Researcher: Which surface of the target, a peptidase S24/S26A/S26B/S26C domain-containing protein, does this nanobody cover?

Target: MLSKTSTTCFGTSKAEAKSRGSARVERLSRIVVRIHGDSMWPTFRDGDQVEAVAGLLPELGDIVVAKHPWKSVHIVKRVKDIQPSGFFLEGDNPDPTGSEDSHNFGPIPASLIIAAIPN

Starting nanobody: QVQLVESGGGLVQAGGSLRLSCAASGRKVYSINMAWFRQAPGKEREFVAAVLFDGSLYYADSVKGRFTISRDNAKNTVFLQMNSLKPEDTAVYYCAASRRMYGLTDPEDFDYWGQGTQVTVSS

Predicted starting complex, target first:
Amino acid sequence: MLSKTSTTCFGTSKAEAKSRGSARVERLSRIVVRIHGDSMWPTFRDGDQVEAVAGLLPELGDIVVAKHPWKSVHIVKRVKDIQPSGFFLEGDNPDPTGSEDSHNFGPIPASLIIAAIPN
Amino acid sequence: QVQLVESGGGLVQAGGSLRLSCAASGRKVYSINMAWFRQAPGKEREFVAAVLFDGSLYYADSVKGRFTISRDNAKNTVFLQMNSLKPEDTAVYYCAASRRMYGLTDPEDFDYWGQGTQVTVSS
Repeated sequence: MLSKTSTTCFGTSKAEAKSRGSARVERLSRIVVRIHGDSMWPTFRDGDQVEAVAGLLPELGDIVVAKHPWKSVHIVKRVKDIQPSGFFLEGDNPDPTGSEDSHNFGPIPASLIIAAIPN
Repeated sequence: QVQLVESGGGLVQAGGSLRLSCAASGRKVYSINMAWFRQAPGKEREFVAAVLFDGSLYYADSVKGRFTISRDNAKNTVFLQMNSLKPEDTAVYYCAASRRMYGLTDPEDFDYWGQGTQVTVSS
């Protein structure tokens, strides 16, 4: 009789998903984001406060809150394209003052996405 | 919306193999979490395997070493290769997708579901 190996990885993702606190990671947190600058004009204006959903993979056309890939700042931009390497982000303002997007830093991997604003 | 269509189910002898396919439309399979679940008669839907947006792979203990999930980005399709099939693998197999980054073994975490494909493993 051959014993079936028991080297199965103990449901590592299941065990980690049952962490204390919000053990149901499926219940997504909402955060309030204050908009700085004009990159999302006219959709959002400087000083606007908007609600976003943390832990959500964005769809094409969603607005996201993300970490800048090499600066210690957060950015708010729209997903214009989805590529294997990540999400291509662009502001809504056709002529923003001093704003950076994926034309500068390329697509953003999902690991840098903080939250998405649902449509 | 994301639409998912499973195929490849059927009747197979114990010890045999089947390959299930899940063709996705409306969203790139590399931008969303994809999983297989199964449901045997009288049982709750249970997790089988997942491939996450970042390429990470996860398997239920009962199928590890026998089943392999994979993703073909060009065809926008996810596969489940099932080897060494046993009668207890008999179930309707469902492809599912979730925008949630975490907590992906509970059916409640999945937003999109296919219609299911029957797999029957005979003695």

Modeller: Mostly loops and neighbouring strands. The binder's CDR3 lies along the target's Gly55 to Glu59 loop, reaching Leu28 and Asp62. CDR1 touches that loop and the target's Ile82 to Pro84, while CDR2 meets its Leu57 and Ala110. Numbering is sequential along each chain, not an antibody scheme. All structures and outcomes here are computed, with no experimental measurement behind them.

Researcher: What does the first step, K28P+S31W, do?

Modeller: It outperforms the start in silico and becomes the best design so far. In the binder's CDR1, Ser31 packs only against the target's Ile82. Trp31 adds Ser85, Gly86, Phe87, Pro109 and Ala110, and hydrogen bonds to the backbone of Gln83 and Pro84. Pro28 also reaches Ile82, where lysine had no steady contact. The large ring plausibly suits this mostly nonpolar patch, though the two changes share the credit.

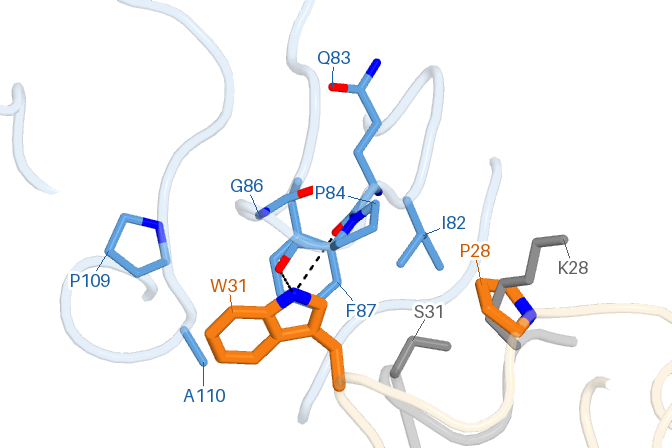
S31W and K28P by the target's Ile82, Pro84 and Phe87, with old side chains gray, new ones orange and target residues blue. In every panel, a dashed line is a polar contact in that particular model; the text goes by what most predictions agree on, which may be fewer bonds.

Researcher: What about P28Y+N33Y on top of that?

Modeller: It comes out far behind in the prediction. The binder's Pro28 rests on the target's Ile82, and its Asn33 grazes Leu57. Two tyrosines might crowd CDR1, but the variant cannot be placed reliably, so that is a guess.

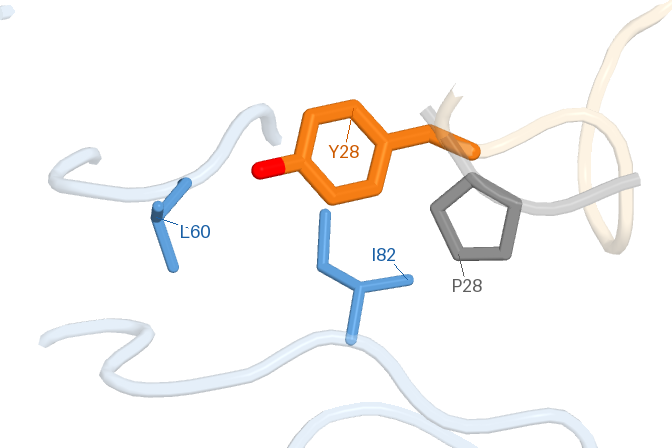
P28Y near the target's Leu60 and Ile82.

Researcher: And D109F+F110L, in CDR3?

Modeller: Predicted affinity is much lower, with no trustworthy pose. The binder's Asp109 forms a salt bridge with the target's Arg27, which phenylalanine cannot do, while its Phe110 only brushes Arg24. Either change could be responsible.

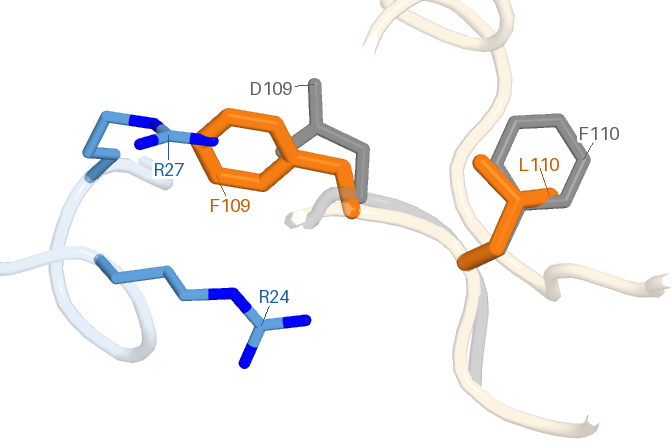
D109F and F110L near the target's Arg24 and Arg27, with the variant laid onto the earlier pose.

Researcher: How does Y58K+L104S fare?

Modeller: It comes out ahead in the prediction, and both changes carry forward. Neither binder position, in CDR2 and CDR3 respectively, touches the target steadily before or after. Elsewhere, the binder's Met101 gains the target's Leu56 and its Tyr102 gains Glu26, while its Asp109 loses the salt bridge. The effect may be indirect, as the contacts don't clearly explain it.

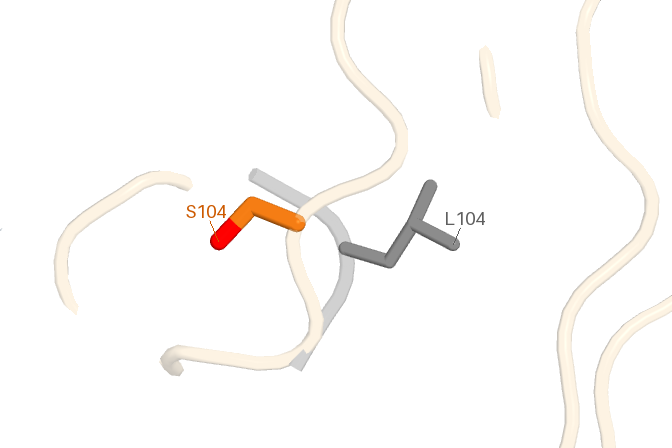
L104S, with the old binder laid onto the new pose and no target residue close enough to draw.

Researcher: What happens with Y30D+R100D?

Modeller: It underperforms heavily in silico. The binder's Tyr30 covers the target's Ile82, Gln83 and Pro84, whereas Asp30 hardly reaches Pro84. In CDR3, Asp100 gives up arginine's packing on the target's Leu28 for glancing contacts. The pose shifts, and packing around the target's Glu59 is lost. Short, charged side chains probably make poor covers for these nonpolar spots.

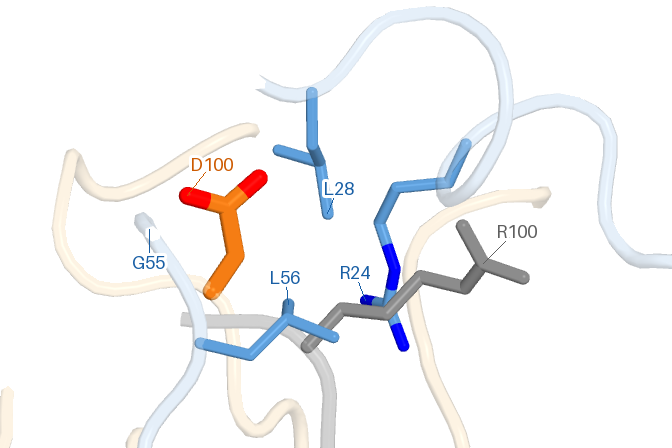
R100D among the target's Arg24, Leu28, Gly55 and Leu56.

Researcher: And R100N+D106S?

Modeller: Predicted affinity is higher, making this the best design so far. The binder's Asn100 keeps the contact with the target's Leu28, and its Tyr102 moves from Glu26 onto Leu28 and Gly55. Ser106 has no steady contact, where aspartate just skimmed the target's Ala23. A compact residue at 100 may let Tyr102 settle, although the change at 106 could contribute.

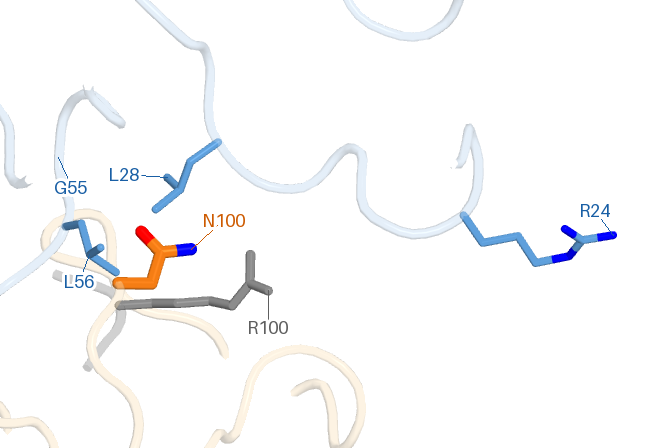
R100N beside the target's Arg24, Leu28, Gly55 and Leu56.

Researcher: What does R99W+N100M give?

Modeller: A much lower predicted affinity. The binder's Arg99 makes salt bridges with the target's Glu59 and Asp62, packs against Leu56 and hydrogen bonds to the Leu57 backbone. Trp99 keeps the backbone-to-backbone bond and touches Arg20 and Glu59, but has no charge to offer the acidic pair, a likely cost. Met100 touches the target's Arg24 and Leu28, while the binder's Tyr102 loses Leu28 and its Tyr112 loses Glu59.

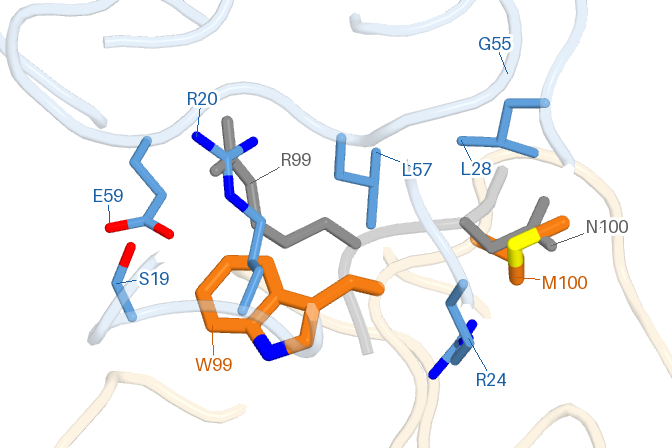
R99W and N100M near the target's Arg20, Leu28, Leu57 and Glu59.

Researcher: How about R27N+Y102F?

Modeller: That pair underperforms in silico. The binder's Arg27, in CDR1, has a salt bridge with the target's Glu59, which neutral Asn27 merely grazes. Phe102 retains tyrosine's packing on the target's Leu28 and Gly55. The lost charge pair is one candidate cause, but the missing hydroxyl could matter too.

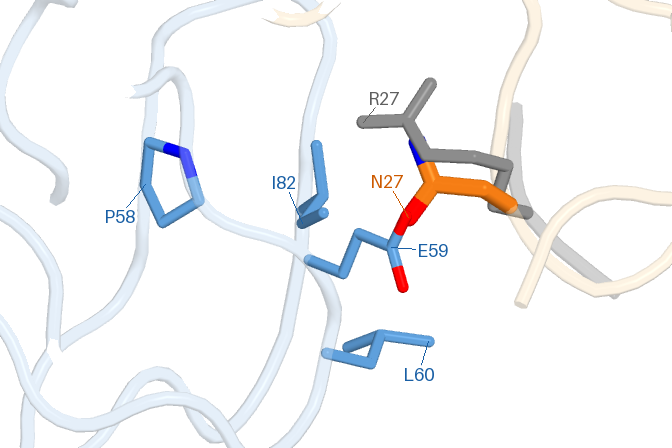
R27N by the target's Pro58, Glu59, Leu60 and Ile82.

Researcher: Where does N100L+D109H land?

Modeller: Behind the best design so far, in the prediction. Leu100 still meets the target's Leu28, but the binder's Tyr102 loses both Leu28 and Gly55. The binder's Asp109, paired again with the target's Arg27 in the best design so far, becomes a histidine that rests against Arg24 instead. Both losses may count.

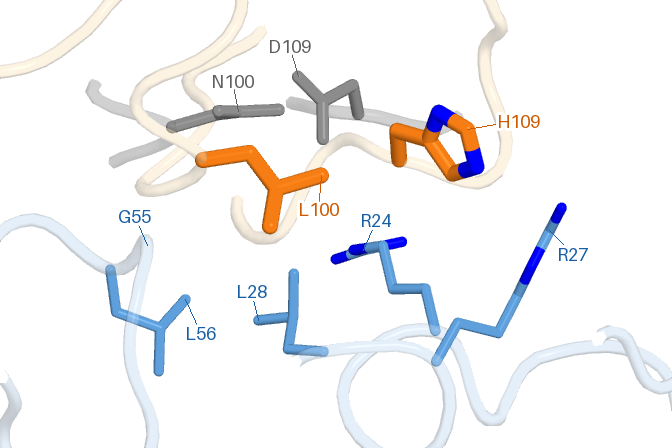
N100L and D109H near the target's Arg24, Arg27 and Leu28.

Researcher: What about R27T+R99K?

Modeller: It falls far behind in the prediction, and its placement is uncertain. Both binder arginines pair with the target's Glu59, and Arg99 also with Asp62. Threonine drops one charge. Lysine keeps the other, but may lack the spread of hydrogen bond donors needed to engage several partners.

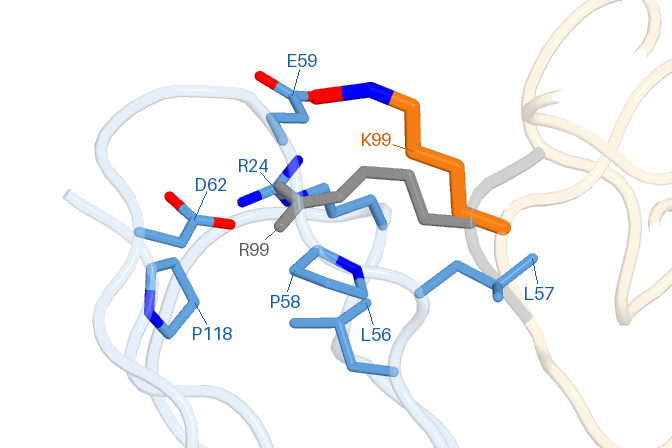
R99K near the target's Leu57, Glu59 and Asp62.

Researcher: And Y102P+Y112V?

Modeller: Predicted affinity is lower. The binder's Pro102 scarcely meets the target's Gly55 and no longer covers Leu28. Val112, also in CDR3, loses tyrosine's packing and hydrogen bond with the target's Glu59. Both replacements seem too short to do the rings' jobs.

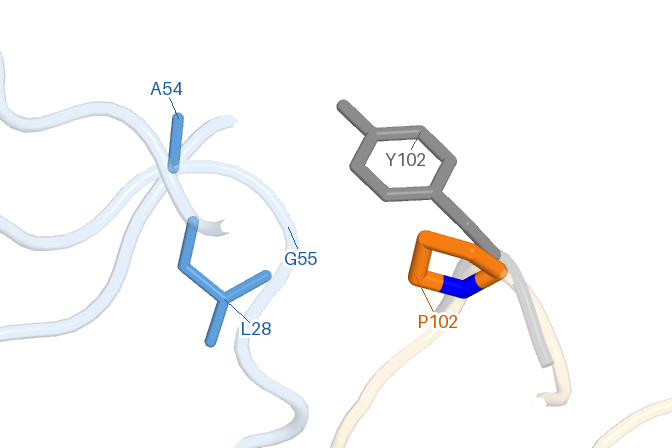
Y102P by the target's Leu28, Ala54 and Gly55.

Researcher: How does Y30M+N100R compare?

Modeller: It underperforms in silico. The binder's Met30 keeps tyrosine's partners on the target, Ile82, Gln83 and Pro84, and Arg100 still touches Leu28. However, the binder's Tyr102 leaves Leu28 and Gly55. This fits the idea that asparagine at 100 accommodates Tyr102, though methionine may carry a cost of its own.

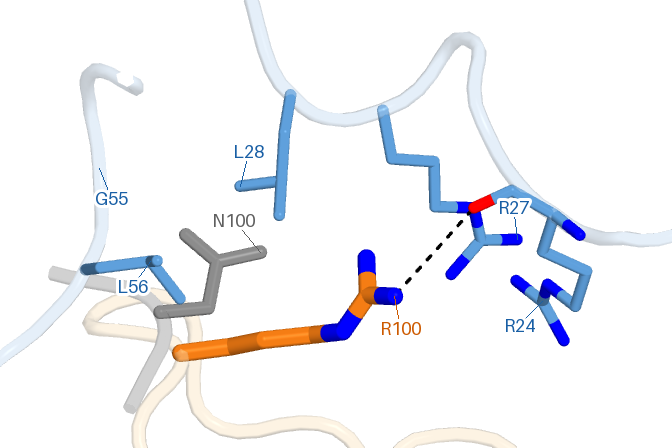
N100R near the target's Arg24, Leu28 and Gly55.

Researcher: What comes of Y30T+R99K?

Modeller: Predicted affinity drops sharply, and no dependable pose emerges. The step removes the binder's ring over the target's Ile82 to Pro84 and its arginine at Glu59 and Asp62. Both variants with Lys99 fare badly, suggesting that charge alone is insufficient, but each includes a second change.

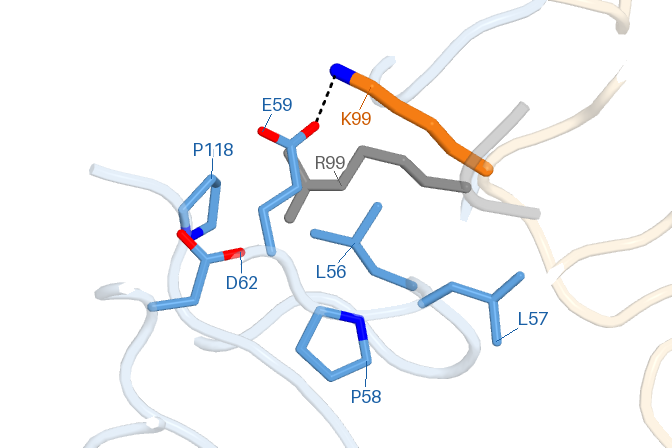
R99K beside the target's Leu56, Glu59 and Asp62.

Researcher: And N33G+Y112S?

Modeller: It underperforms by a wide margin in silico. The binder's Ser112 loses tyrosine's hold on the target's Glu59, and Gly33 loses a faint touch on Leu57. CDR1 also loosens: Pro28 and Tyr30 leave the target's Ile82, and Trp31 loses its hydrogen bond to Pro84. Glycine may make that loop too flexible.

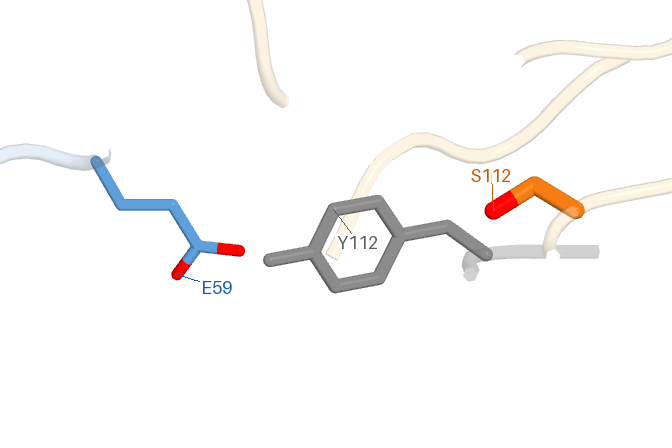
Y112S near the target's Glu59.

Researcher: What does R27H+F53Y do?

Modeller: It comes out about level in the prediction and is not carried forward. The binder's His27 lacks arginine's salt bridge but packs against the target's Glu59 and Ile82. In CDR2, Tyr53 meets the target's Leu57 and Ala110 just as phenylalanine does. The salt bridge from 27 therefore looks replaceable, perhaps by packing.

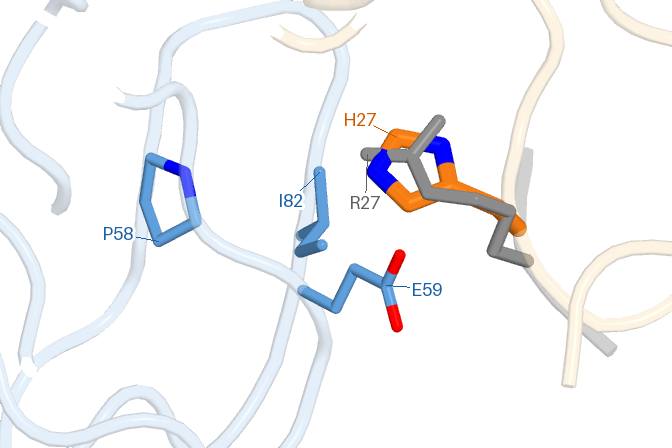
R27H by the target's Pro58, Glu59 and Ile82.

Researcher: How about Y30R+Y112L?

Modeller: The prediction puts it behind. The binder's Arg30 makes only fleeting contact with the target's Pro84, and Leu112 loses tyrosine's contacts with Glu59. The binder's Trp31 also slips off Ile82, and its Arg27 stops packing on Glu59. The two tyrosines may help position their neighbours.

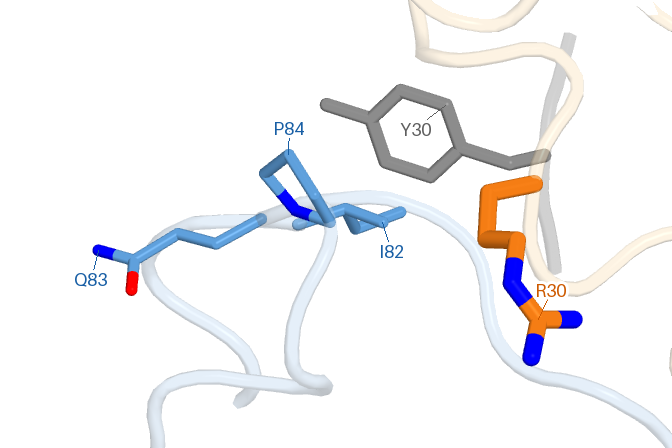
Y30R near the target's Ile82, Gln83 and Pro84.

Researcher: Which design is best overall?

Modeller: The one carrying K28P+S31W, Y58K+L104S and R100N+D106S. Its predicted affinity is far higher than the start's, and its interface is modelled with confidence.

Final nanobody: QVQLVESGGGLVQAGGSLRLSCAASGRPVYWINMAWFRQAPGKEREFVAAVLFDGSLKYADSVKGRFTISRDNAKNTVFLQMNSLKPEDTAVYYCAASRNMYGSTSPEDFDYWGQGTQVTVSS

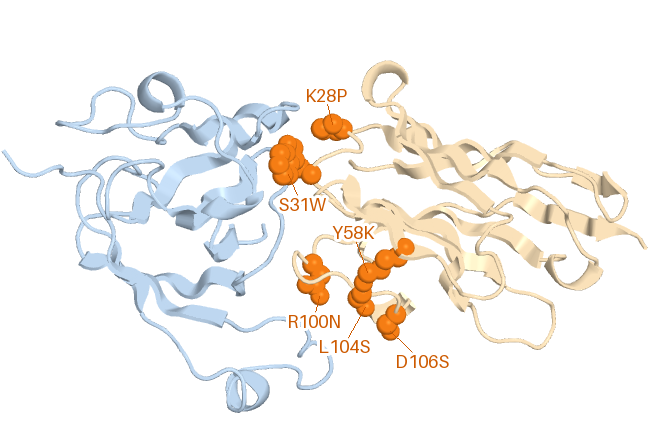
The whole final complex, with the target pale blue, the binder pale orange and side chains that differ from the start as orange spheres.

Researcher: So what does this target want from a binder?

Modeller: Bearing in mind that the changes come in pairs, the predictions favor three features. The first is broad ring packing, with the binder's Pro28, Tyr30 and Trp31 around the target's Ile82, Trp31 extending to Phe87 and Pro109, and an aromatic residue at 53 against Leu57 and Ala110.

The second is a polar network, with the binder's Arg99 bridging the target's Glu59 and Asp62 and its Tyr112 hydrogen bonding to Glu59. Binder position 27 appears to accept arginine or histidine.

The third is a close fit along the target's loop, with backbone bonds from the binder's Arg99 and Met101 to Leu57 and Gly55. Beside them, a compact, neutral Asn100 and the Tyr102 ring cover the target's Leu28. The binder's Asp109 can pair with the target's Arg27, though that contact comes and goes.

The predictions argue against replacing the binder's Arg99, even with lysine, and against giving up its tyrosines at 30 and 112. They also disfavor bulky or acidic residues at 100, proline at 102, and tyrosines at 28 and 33 together.